# Fitting a helical minibinder to ribosomal protein uS17

The target, small ribosomal subunit protein uS17 from Phytoplasma australiense: MKRNSRKTFVGKVVSDKMQKTITVVVDIYKKDPLYGKRVRQSKKFHVHDEEQVAKIGNLVNFMETRPLSKTKKFRLLKVLSHGKESEVRHSGETK

The starting design, an 85-residue minibinder: SMMERMLYDRLTYVVNRLTMNDLATEEQVDRVIDTTMELVRLLKEGEMSEEDAGREILRMFGEVFKDHLDDVRELHEITERMVYQ

Structure prediction before any mutation:
């Protein structure tokens, strides 16, 4: 039987609308070899939050676990920063 | 604060990049997370300057991920752009 190391990620909570499940966005930066520019790639994960301690805007650390459902294969380890829910500026876009 | 956000952005970038490529171990990730949270705590308590915290996080990443210095260098470049904007 093969034993795999469990991947751990850091990401920002963007949804907590499901019971004991948060949606976490993980951003990575990829260098485009053709253009030489960094390109941000985002992936969303469904993460189990048994104690419901994470809120939208929090930075969280989560890890692989045995599948809890078809789409939920990760569980929350800890909240790293409570951060403000949104720092998105709305200036300059509504004219 | 801006430096707190930059420290967590550096952590997030390095951990996720290396983890996505199966290059980071659980122990390495735990170590950098714990150190980052400690640096943020010292910043909030006024026991460490923003400049010292930035240097320490980059130095710690270079030590923990010495086999992946190219990725640490990329983080350094991103950090410098944010500081000079």
């Amino acid at each position: 039987m093969k034993r795999n190391s469990r991947k751990t990620f850091v990401g920002k909570v963007v949804s907590d609308k499901m019971q004991k499940t948060i949606t976490v966005v993980v951003d990575i930066y990829k260098k485009d070899p053709l253009y030489g520019k960094r390109v941000r790639q985002s992936k969303k994960f469904h993460v189990h939050d048994e104690e419901q301690v994470a809120k939208i805007g929090n930075l969280v650390n989560f890890m692989e676990t045995r599948p809890l459902s078809k789409t939920k294969k990760f569980r929350l380890l800890k909240v790293l920063s409570h951060g403000k829910e949104s720092e998105v500026r709305h200036s300059g876009e509504t004219k | 604060s801006m430096m707190e956000r930059m420290l967590y952005d550096r952590l997030t970038y390095v951990v996720n990049r290396l983890t996505m490529n199966d290059l980071a171990t659980e122990e390495q990730v735990d170590r950098v997370i714990d150190t980052t949270m400690e640096l943020v705590r010292l910043l909030k308590e006024g026991e460490m300057s923003e400049e010292d915290a930035g240097r320490e996080i980059l130095r710690m990443f270079g030590e923990v991920f010495k086999d992946h210095l190219d990725d640490v260098r990329e983080l350094h470049e991103i950090t410098e752009r944010m500081v000079y904007q």

The site lay mostly on the target's strands. Binder helix 1 ran past target T8, F9 and V10 and reached V26 to Y29, while helix 2 approached N61, K78 and L80. Target K7 and R38 offered positive charges at the edges. Every structure and binding effect here was computed, so however reasonable it looks, it remains a prediction.

Each step changed the current lead, the best design up to that point. Substitutions always refer to the binder, and the residues they touch belong to the target.

## Helix 1 along the target's strands

The first step combined E4F, Y13A and E74H. In helix 1, E4 had grazed target S81 and Y13 had rested on target Y29, while E74 in helix 4 formed a salt bridge with target R38. The calculation strongly disfavored the variant and could not place it reliably. Losing an aromatic contact and a charge pair together may have been too much.

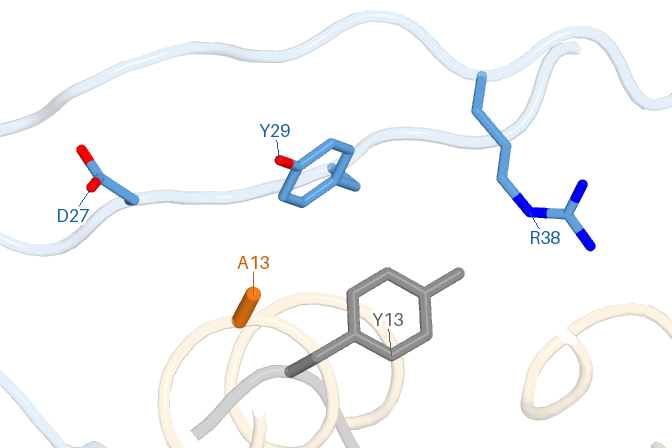
Y13A near target D27, Y29 and R38, with the old side chain in gray, the new one in orange and target residues in blue. Here and below, any dashes link polar atoms that lie close in one sampled model; a bond that most other predictions lack is treated as absent in the text.

Next came Y8L, D22S, E26R and E74R. Y8 had lain against target L59, L80 and S81, hydrogen bonding to the L80 backbone. Loop residue D22 had paired with target K7, E74 with R38, and E26 had skimmed the region around R6. Predicted binding was essentially unchanged, and the starting design stayed. In a shifted pose, L8 kept only L59, S22 had no steady partner and R26 made glancing contacts. R74 found target D32, a new salt bridge that perhaps offset the losses.

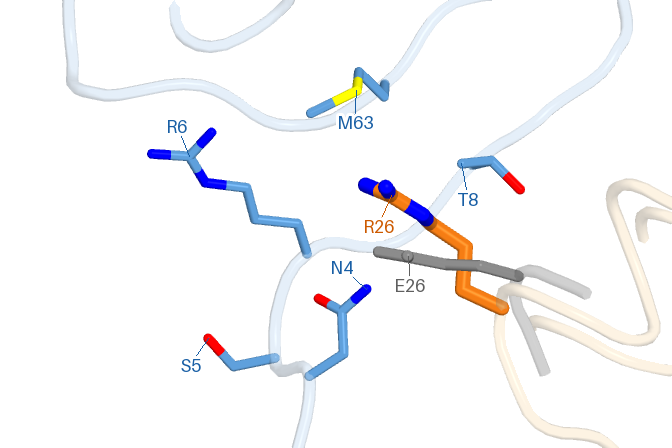
E26R beside target N4, S5, R6, T8 and M63.

Y8W, T12H and E26M enlarged the tyrosine, replaced a threonine lying on target V10 and removed the loosely engaged glutamate. Together they were predicted to impair binding. W8 kept the tyrosine's packing partners but lost its hydrogen bond. H12 bonded to the backbone of target D27, and M26 settled on T8 and M63. The added contacts did not compensate, possibly because larger side chains fitted less comfortably.

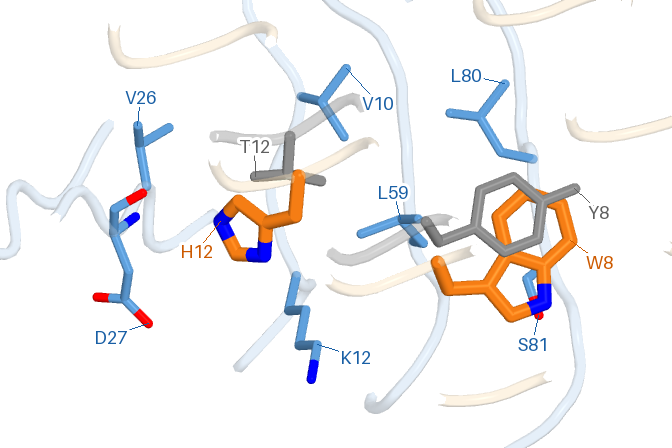
T12H and Y8W among target V10, D27, L59, L80 and S81.

The following step paired T12A, over target V10, with M82E, at a helix 4 position lacking any steady contact. The calculation favored the pair, and it became the current lead. A12 still touched V10, and E82 still had no regular partner. Alanine suits a helix and may have sat more easily against the strand, though neither substitution was tested alone.

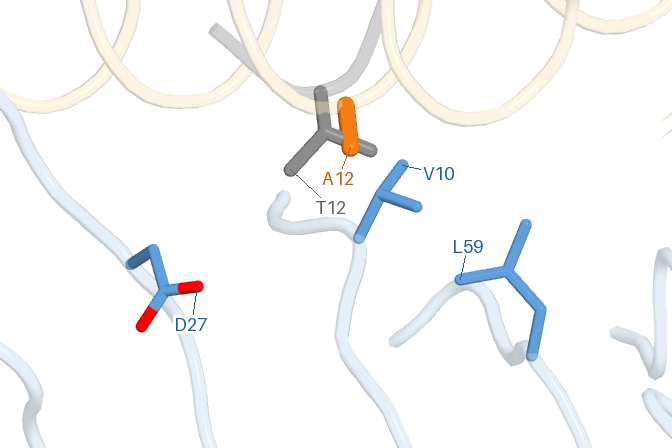
T12A with target V10, D27 and L59.

## Charged edges and the flanking helices

R5E, D22E, E27A and E74K altered four charged residues. R5 and E27 had no steady contacts in this lead, whereas D22 and E74 held target K7 and R38. The set was disfavored by the calculation. Both salt bridges disappeared as the pose moved, with E22 brushing target M1 and K2 and K74 lying on Y29. Binder V15 gained target F9, but Y8 lost L80 and T19 lost its backbone bond to K7. Disturbing the edges apparently unsettled the middle too.

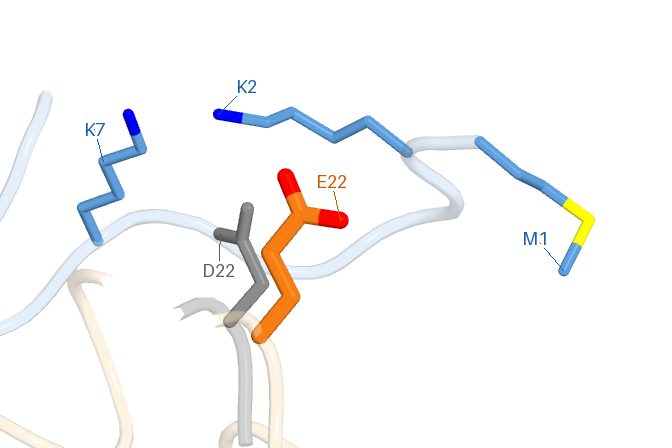
D22E near target M1, K2 and K7.

Another step introduced D9A, R17D, E26P and I33V. D9 had been free of the target, and R17 had only brushed target Y29 and R38. In helix 2, E26 had paired with target R6, and I33 had touched N61 and L80. This combination was predicted to improve binding and took over as the current lead.

V33 retained N61, while D17 and P26 made only light contacts. Binder V15 lost target V10, but L11 gained it, and helix 4 engaged target Y29 through I78 packing and an E82 hydrogen bond. Removing a positive charge near R38 may have helped that helix approach, and proline is often comfortable near the start of a helix.

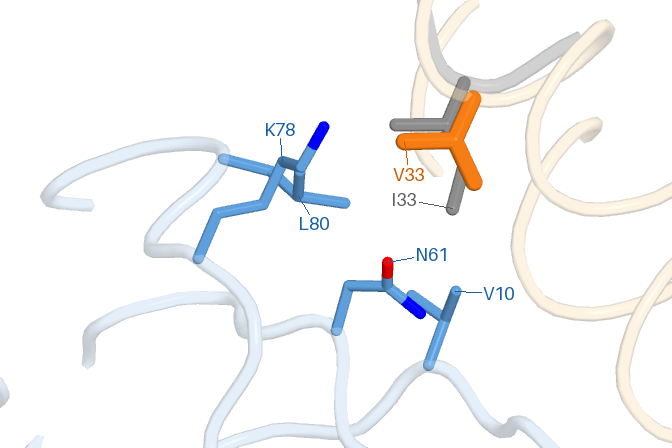
I33V among target V10, N61, K78 and L80.

A12D, D30M and I78Y followed. A12 had rested on target V10, I78 had lain against Y29 and R38, and D30 had no steady partner. The predicted damage to binding was large. M30 reached target M63 and L77, and Y78 kept the isoleucine's partners, but D12 sat close to target D27. Repulsion between those carboxylates was a likely contributor.

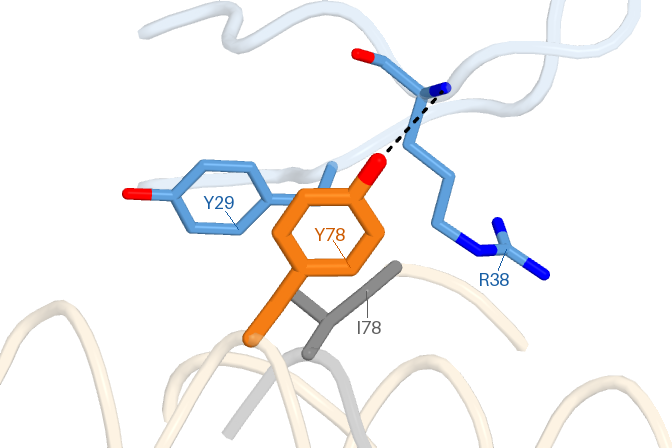
I78Y against target Y29 and R38.

Y8N, L11F and E82W changed the residues touching the target's L59 and L80 patch, V10 and Y29, respectively. The calculation came down heavily against them, leaving no trustworthy pose. Asparagine probably covered the leucines poorly, and the new aromatic rings may have crowded their neighbors.

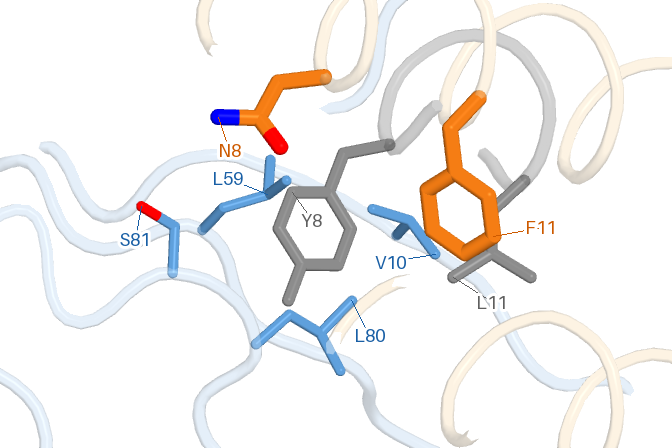
Y8N and L11F with target V10, L59, L80 and S81.

The next step made A12M, Y13D, D22S and E82R. A12 had contacted target V10, Y13 had touched D27 and Y29, D22 had paired with K7, and E82 had bonded to Y29. Binding was predicted to suffer badly, and the binder's position became uncertain. D22S had appeared earlier in a neutral combination, so suspicion fell more on added bulk at 12, an acid near target D27, or the charge reversal at 82.

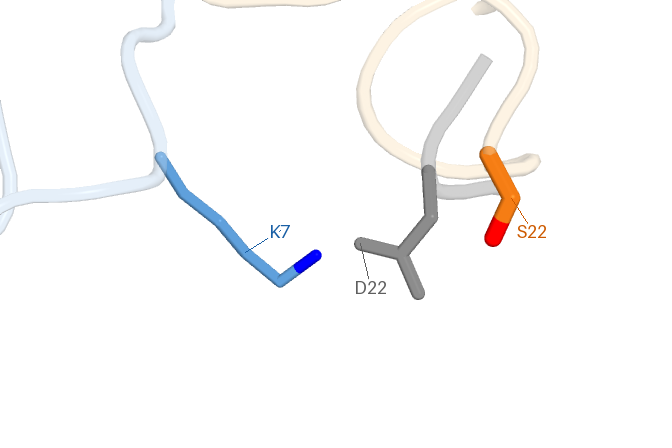
D22S near target K7, with the variant laid onto the earlier design's pose.

## The strand edge around F9

N16R, P26S, M37Q and E74S spanned three helices. N16 had hydrogen bonded to the backbone of target V10 while touching F9 and V26. P26 had skimmed target S5 and R6, M37 had leaned on K78 and L80, and E74 had paired with R38. The variant was strongly disfavored, with no dependable model of the complex. Arginine plausibly could not reproduce asparagine's short reach to the backbone, although the other changes may also have mattered.

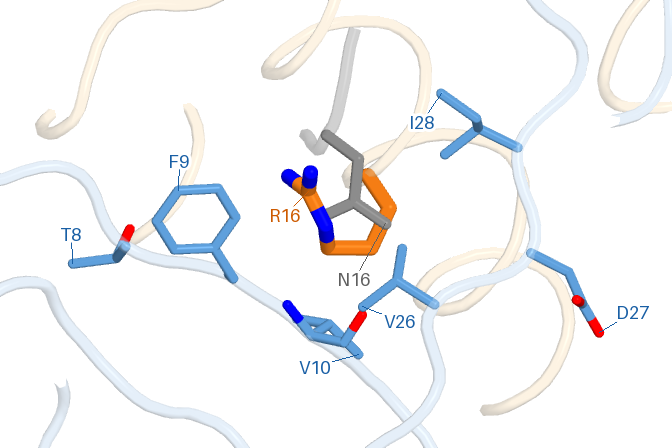
N16R beside target T8, F9, V10, V26, D27 and I28.

V15Q, T19V, M20V and E74A came next. V15 had grazed target T8 and V10. T19 had touched target K7 and F9 and hydrogen bonded to K7 and the T8 backbone, M20 had covered F9, I28 and K43, and E74 had held R38. The calculation predicted much poorer binding.

Q15 made only faint contacts. V19 kept its packing but neither hydrogen bond, although the V20 backbone picked up K7. V20 fell short of target K43, the R38 salt bridge vanished, and binder V29 left target T8. Valine resembles threonine in shape but lacks its hydroxyl, which probably mattered beside an exposed backbone.

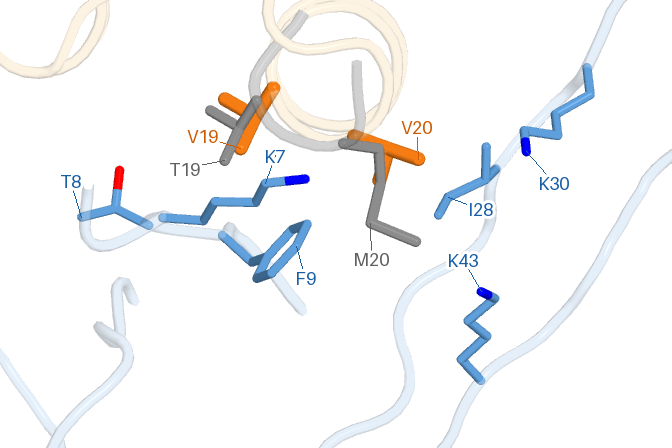
M20V and T19V near target K7, T8, F9, I28 and K43.

## Behind the binding face

R10N in helix 1, together with I57M and G62L in helix 3, replaced residues with no steady target contact. The trio was favored by the calculation and became the current lead. None of the replacements engaged the target either, although binder V15 regained target V10. Contacts hardly explained the gain, but replacing a helical glycine may have steadied the fold.

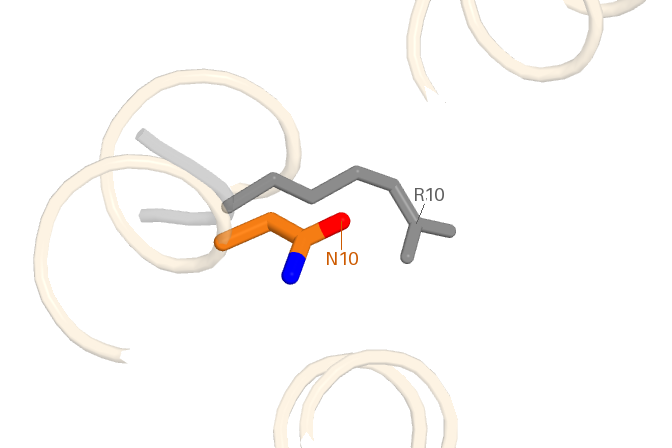
R10N, with no target residue near enough to be drawn.

H76Y and Y84F changed two helix 4 residues that also stood clear of the target. They were predicted to impair binding severely. Neither new ring made a steady contact, so the interface offered no explanation.

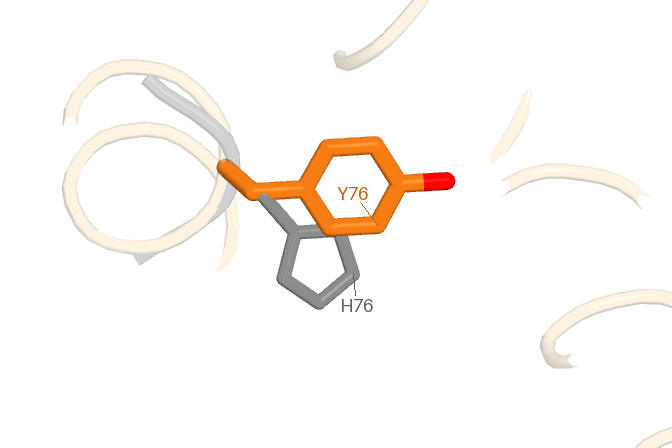
H76Y, with no target residue within drawing range.

## Around L80 and R38

P26H, V33Y, E74K and L75Y came together. P26 had rested on target R6 and V33 on L80, while E74 and L75 both met R38. The calculation disfavored this set by a wide margin and found no convincing pose. Three larger rings may have obstructed the fit, and lysine brought positive charge to a position facing arginine.

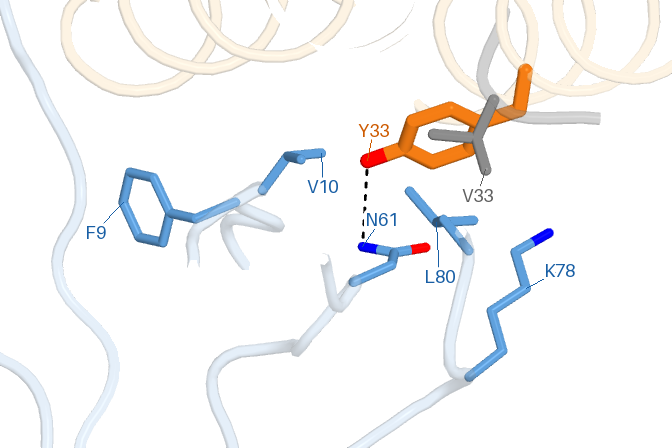
V33Y among target F9, V10, N61, K78 and L80.

The next substitutions were Y8M, D17N and L75F. Y8 still covered target L59, L80 and S81. In this lead D17 formed a salt bridge with target R38, against which L75 also lay. Predicted binding fell sharply. M8 kept both leucines but lost S81 and the backbone bond. N17 and F75 contacted target Y29 instead of R38, and the binder also lost its D71 salt bridge to R38, its E82 bond to Y29 and its V15 contact with V10. The charge network around R38 seemed to have come apart.

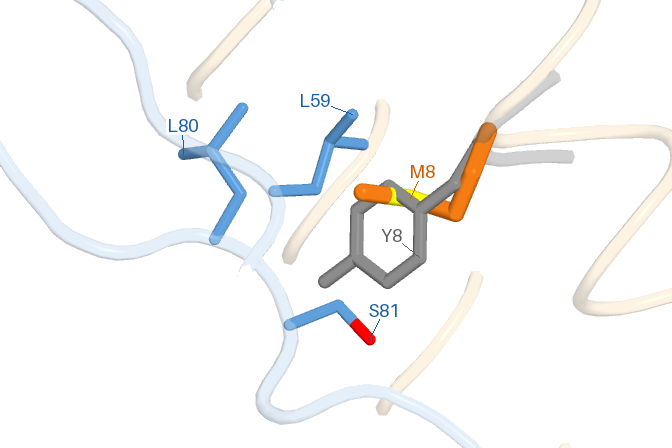
Y8M against target L59, L80 and S81.

V15A, V29A and V33A trimmed valines touching target V10, T8 and L80, respectively, while L75I reshaped a contact with R38. The result was heavily disfavored and could not be positioned with confidence. Those modest hydrophobic contacts probably added up to substantial support.

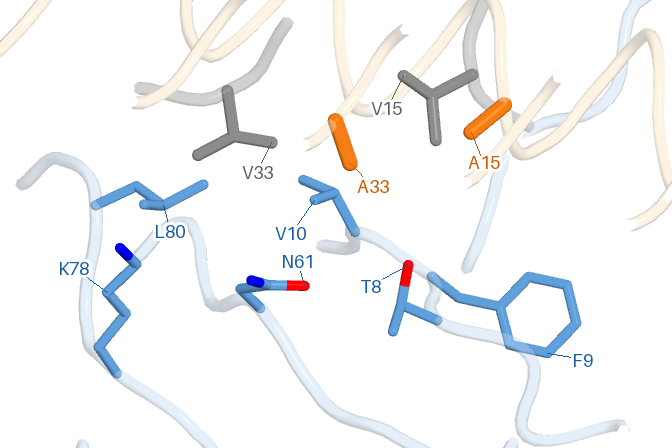
V15A and V33A near target T8, F9, V10, N61, K78 and L80.

Y8E, A12L, P26W and E27D followed. Y8 had occupied the target's leucine patch, A12 had touched V10, P26 had met R6, and E27 had no steady partner. The calculation pointed to a major loss of binding. E8 kept target L59 and bonded to S81 but lost L80, and W26 only grazed R6 and T8. L12 spread across V10, G11 and L59, while binder V15 lost V10. Extra bulk at 12 may have propped the helix away from the strand.

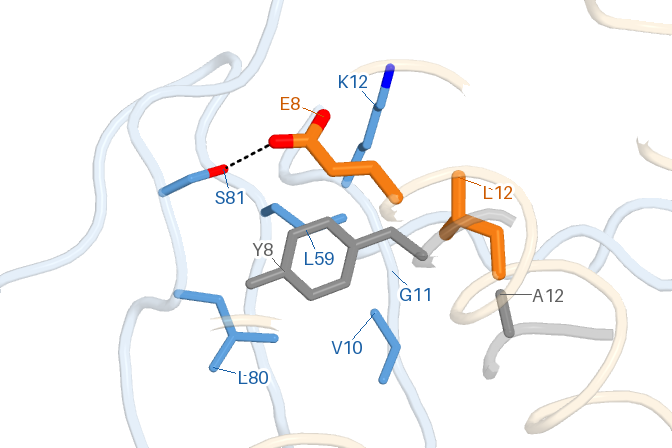
Y8E and A12L with target V10, G11, K12, L59, L80 and S81.

Another step combined P26I, V29H, I78T and E82R. P26 and V29 had touched target R6 and T8, I78 had covered Y29 and R38, and E82 had bonded to Y29 and paired with R40. These changes were predicted to impair binding greatly. H29 added a hydrogen bond to target T8, but I26 loosened from R6, T78 lost R38, and binder V15 lost V10. R82 kept the Y29 bond while sitting beside target R40, likely turning attraction into repulsion.

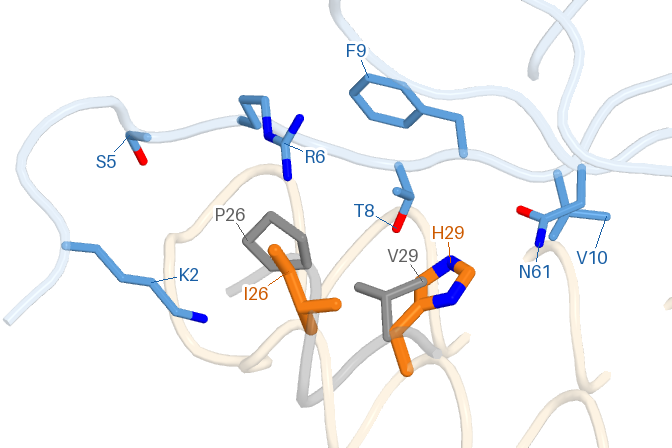
V29H and P26I near target R6, T8, F9 and V10.

Y8I and M37W changed two residues that shared target L80, with Y8 also covering L59 and S81. The pair was strongly disfavored by the calculation. W37 touched target V79 as well as L80, but I8 kept only L59, and binder V29 lost target T8. The larger ring apparently could not replace the tyrosine's coverage and hydrogen bond.

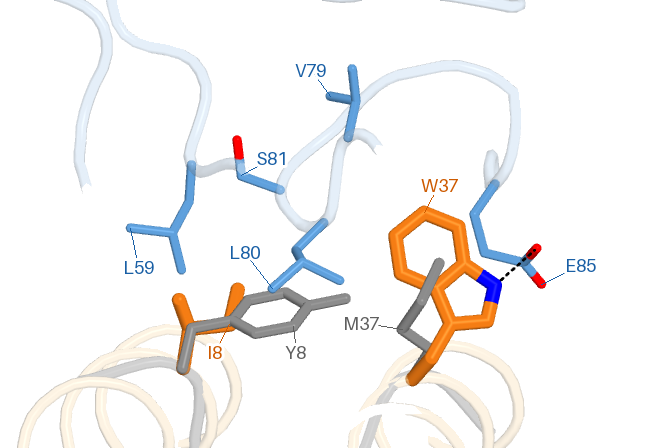
M37W and Y8I near target L59, V79, L80 and S81, with the old binder laid onto the new pose.

## The whole interface

The best design carried T12A and M82E, then D9A, R17D, E26P and I33V, then R10N, I57M and G62L. Its interface was modelled confidently, and it was predicted to bind far better than the starting design.

Its sequence: SMMERMLYANLAYVVNDLTMNDLATPEQVDRVVDTTMELVRLLKEGEMSEEDAGREMLRMFLEVFKDHLDDVRELHEITEREVYQ

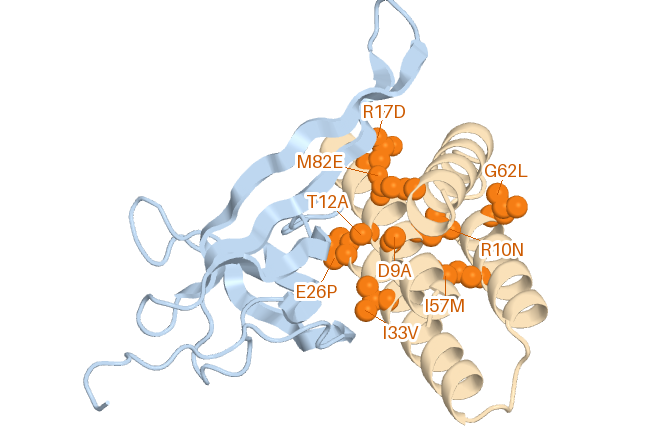
The final complex, with the target in pale blue, the binder in pale orange and side chains that differ from the start as orange spheres.

Because substitutions came in groups, preferences at single positions remain inferences. Along helix 1, the predictions favored tyrosine at 8 to cover target L59 and L80 and bond to the backbone, a small alanine at 12 over V10, and tyrosine at 13 against Y29. They favored short polar side chains at 16 and 19, asparagine and threonine, for the exposed strand backbone, with methionine at 20 over target F9 and I28. Valines at 15, 29 and 33, proline at 26 and methionine at 37 supplied the surrounding packing.

At the edges, the predictions favored acids facing the target's bases: binder D22 at K7, D34 at K78, E82 at R40, and D17, D71 and E74 around R38. Hydrophobic L75 and I78 lay alongside, against target R38 and, for I78, Y29. The predictions generally went against bulk or negative charge at 12, positive charge facing the target's arginines, trimming the valines together, and giving up backbone hydrogen bonds for extra packing.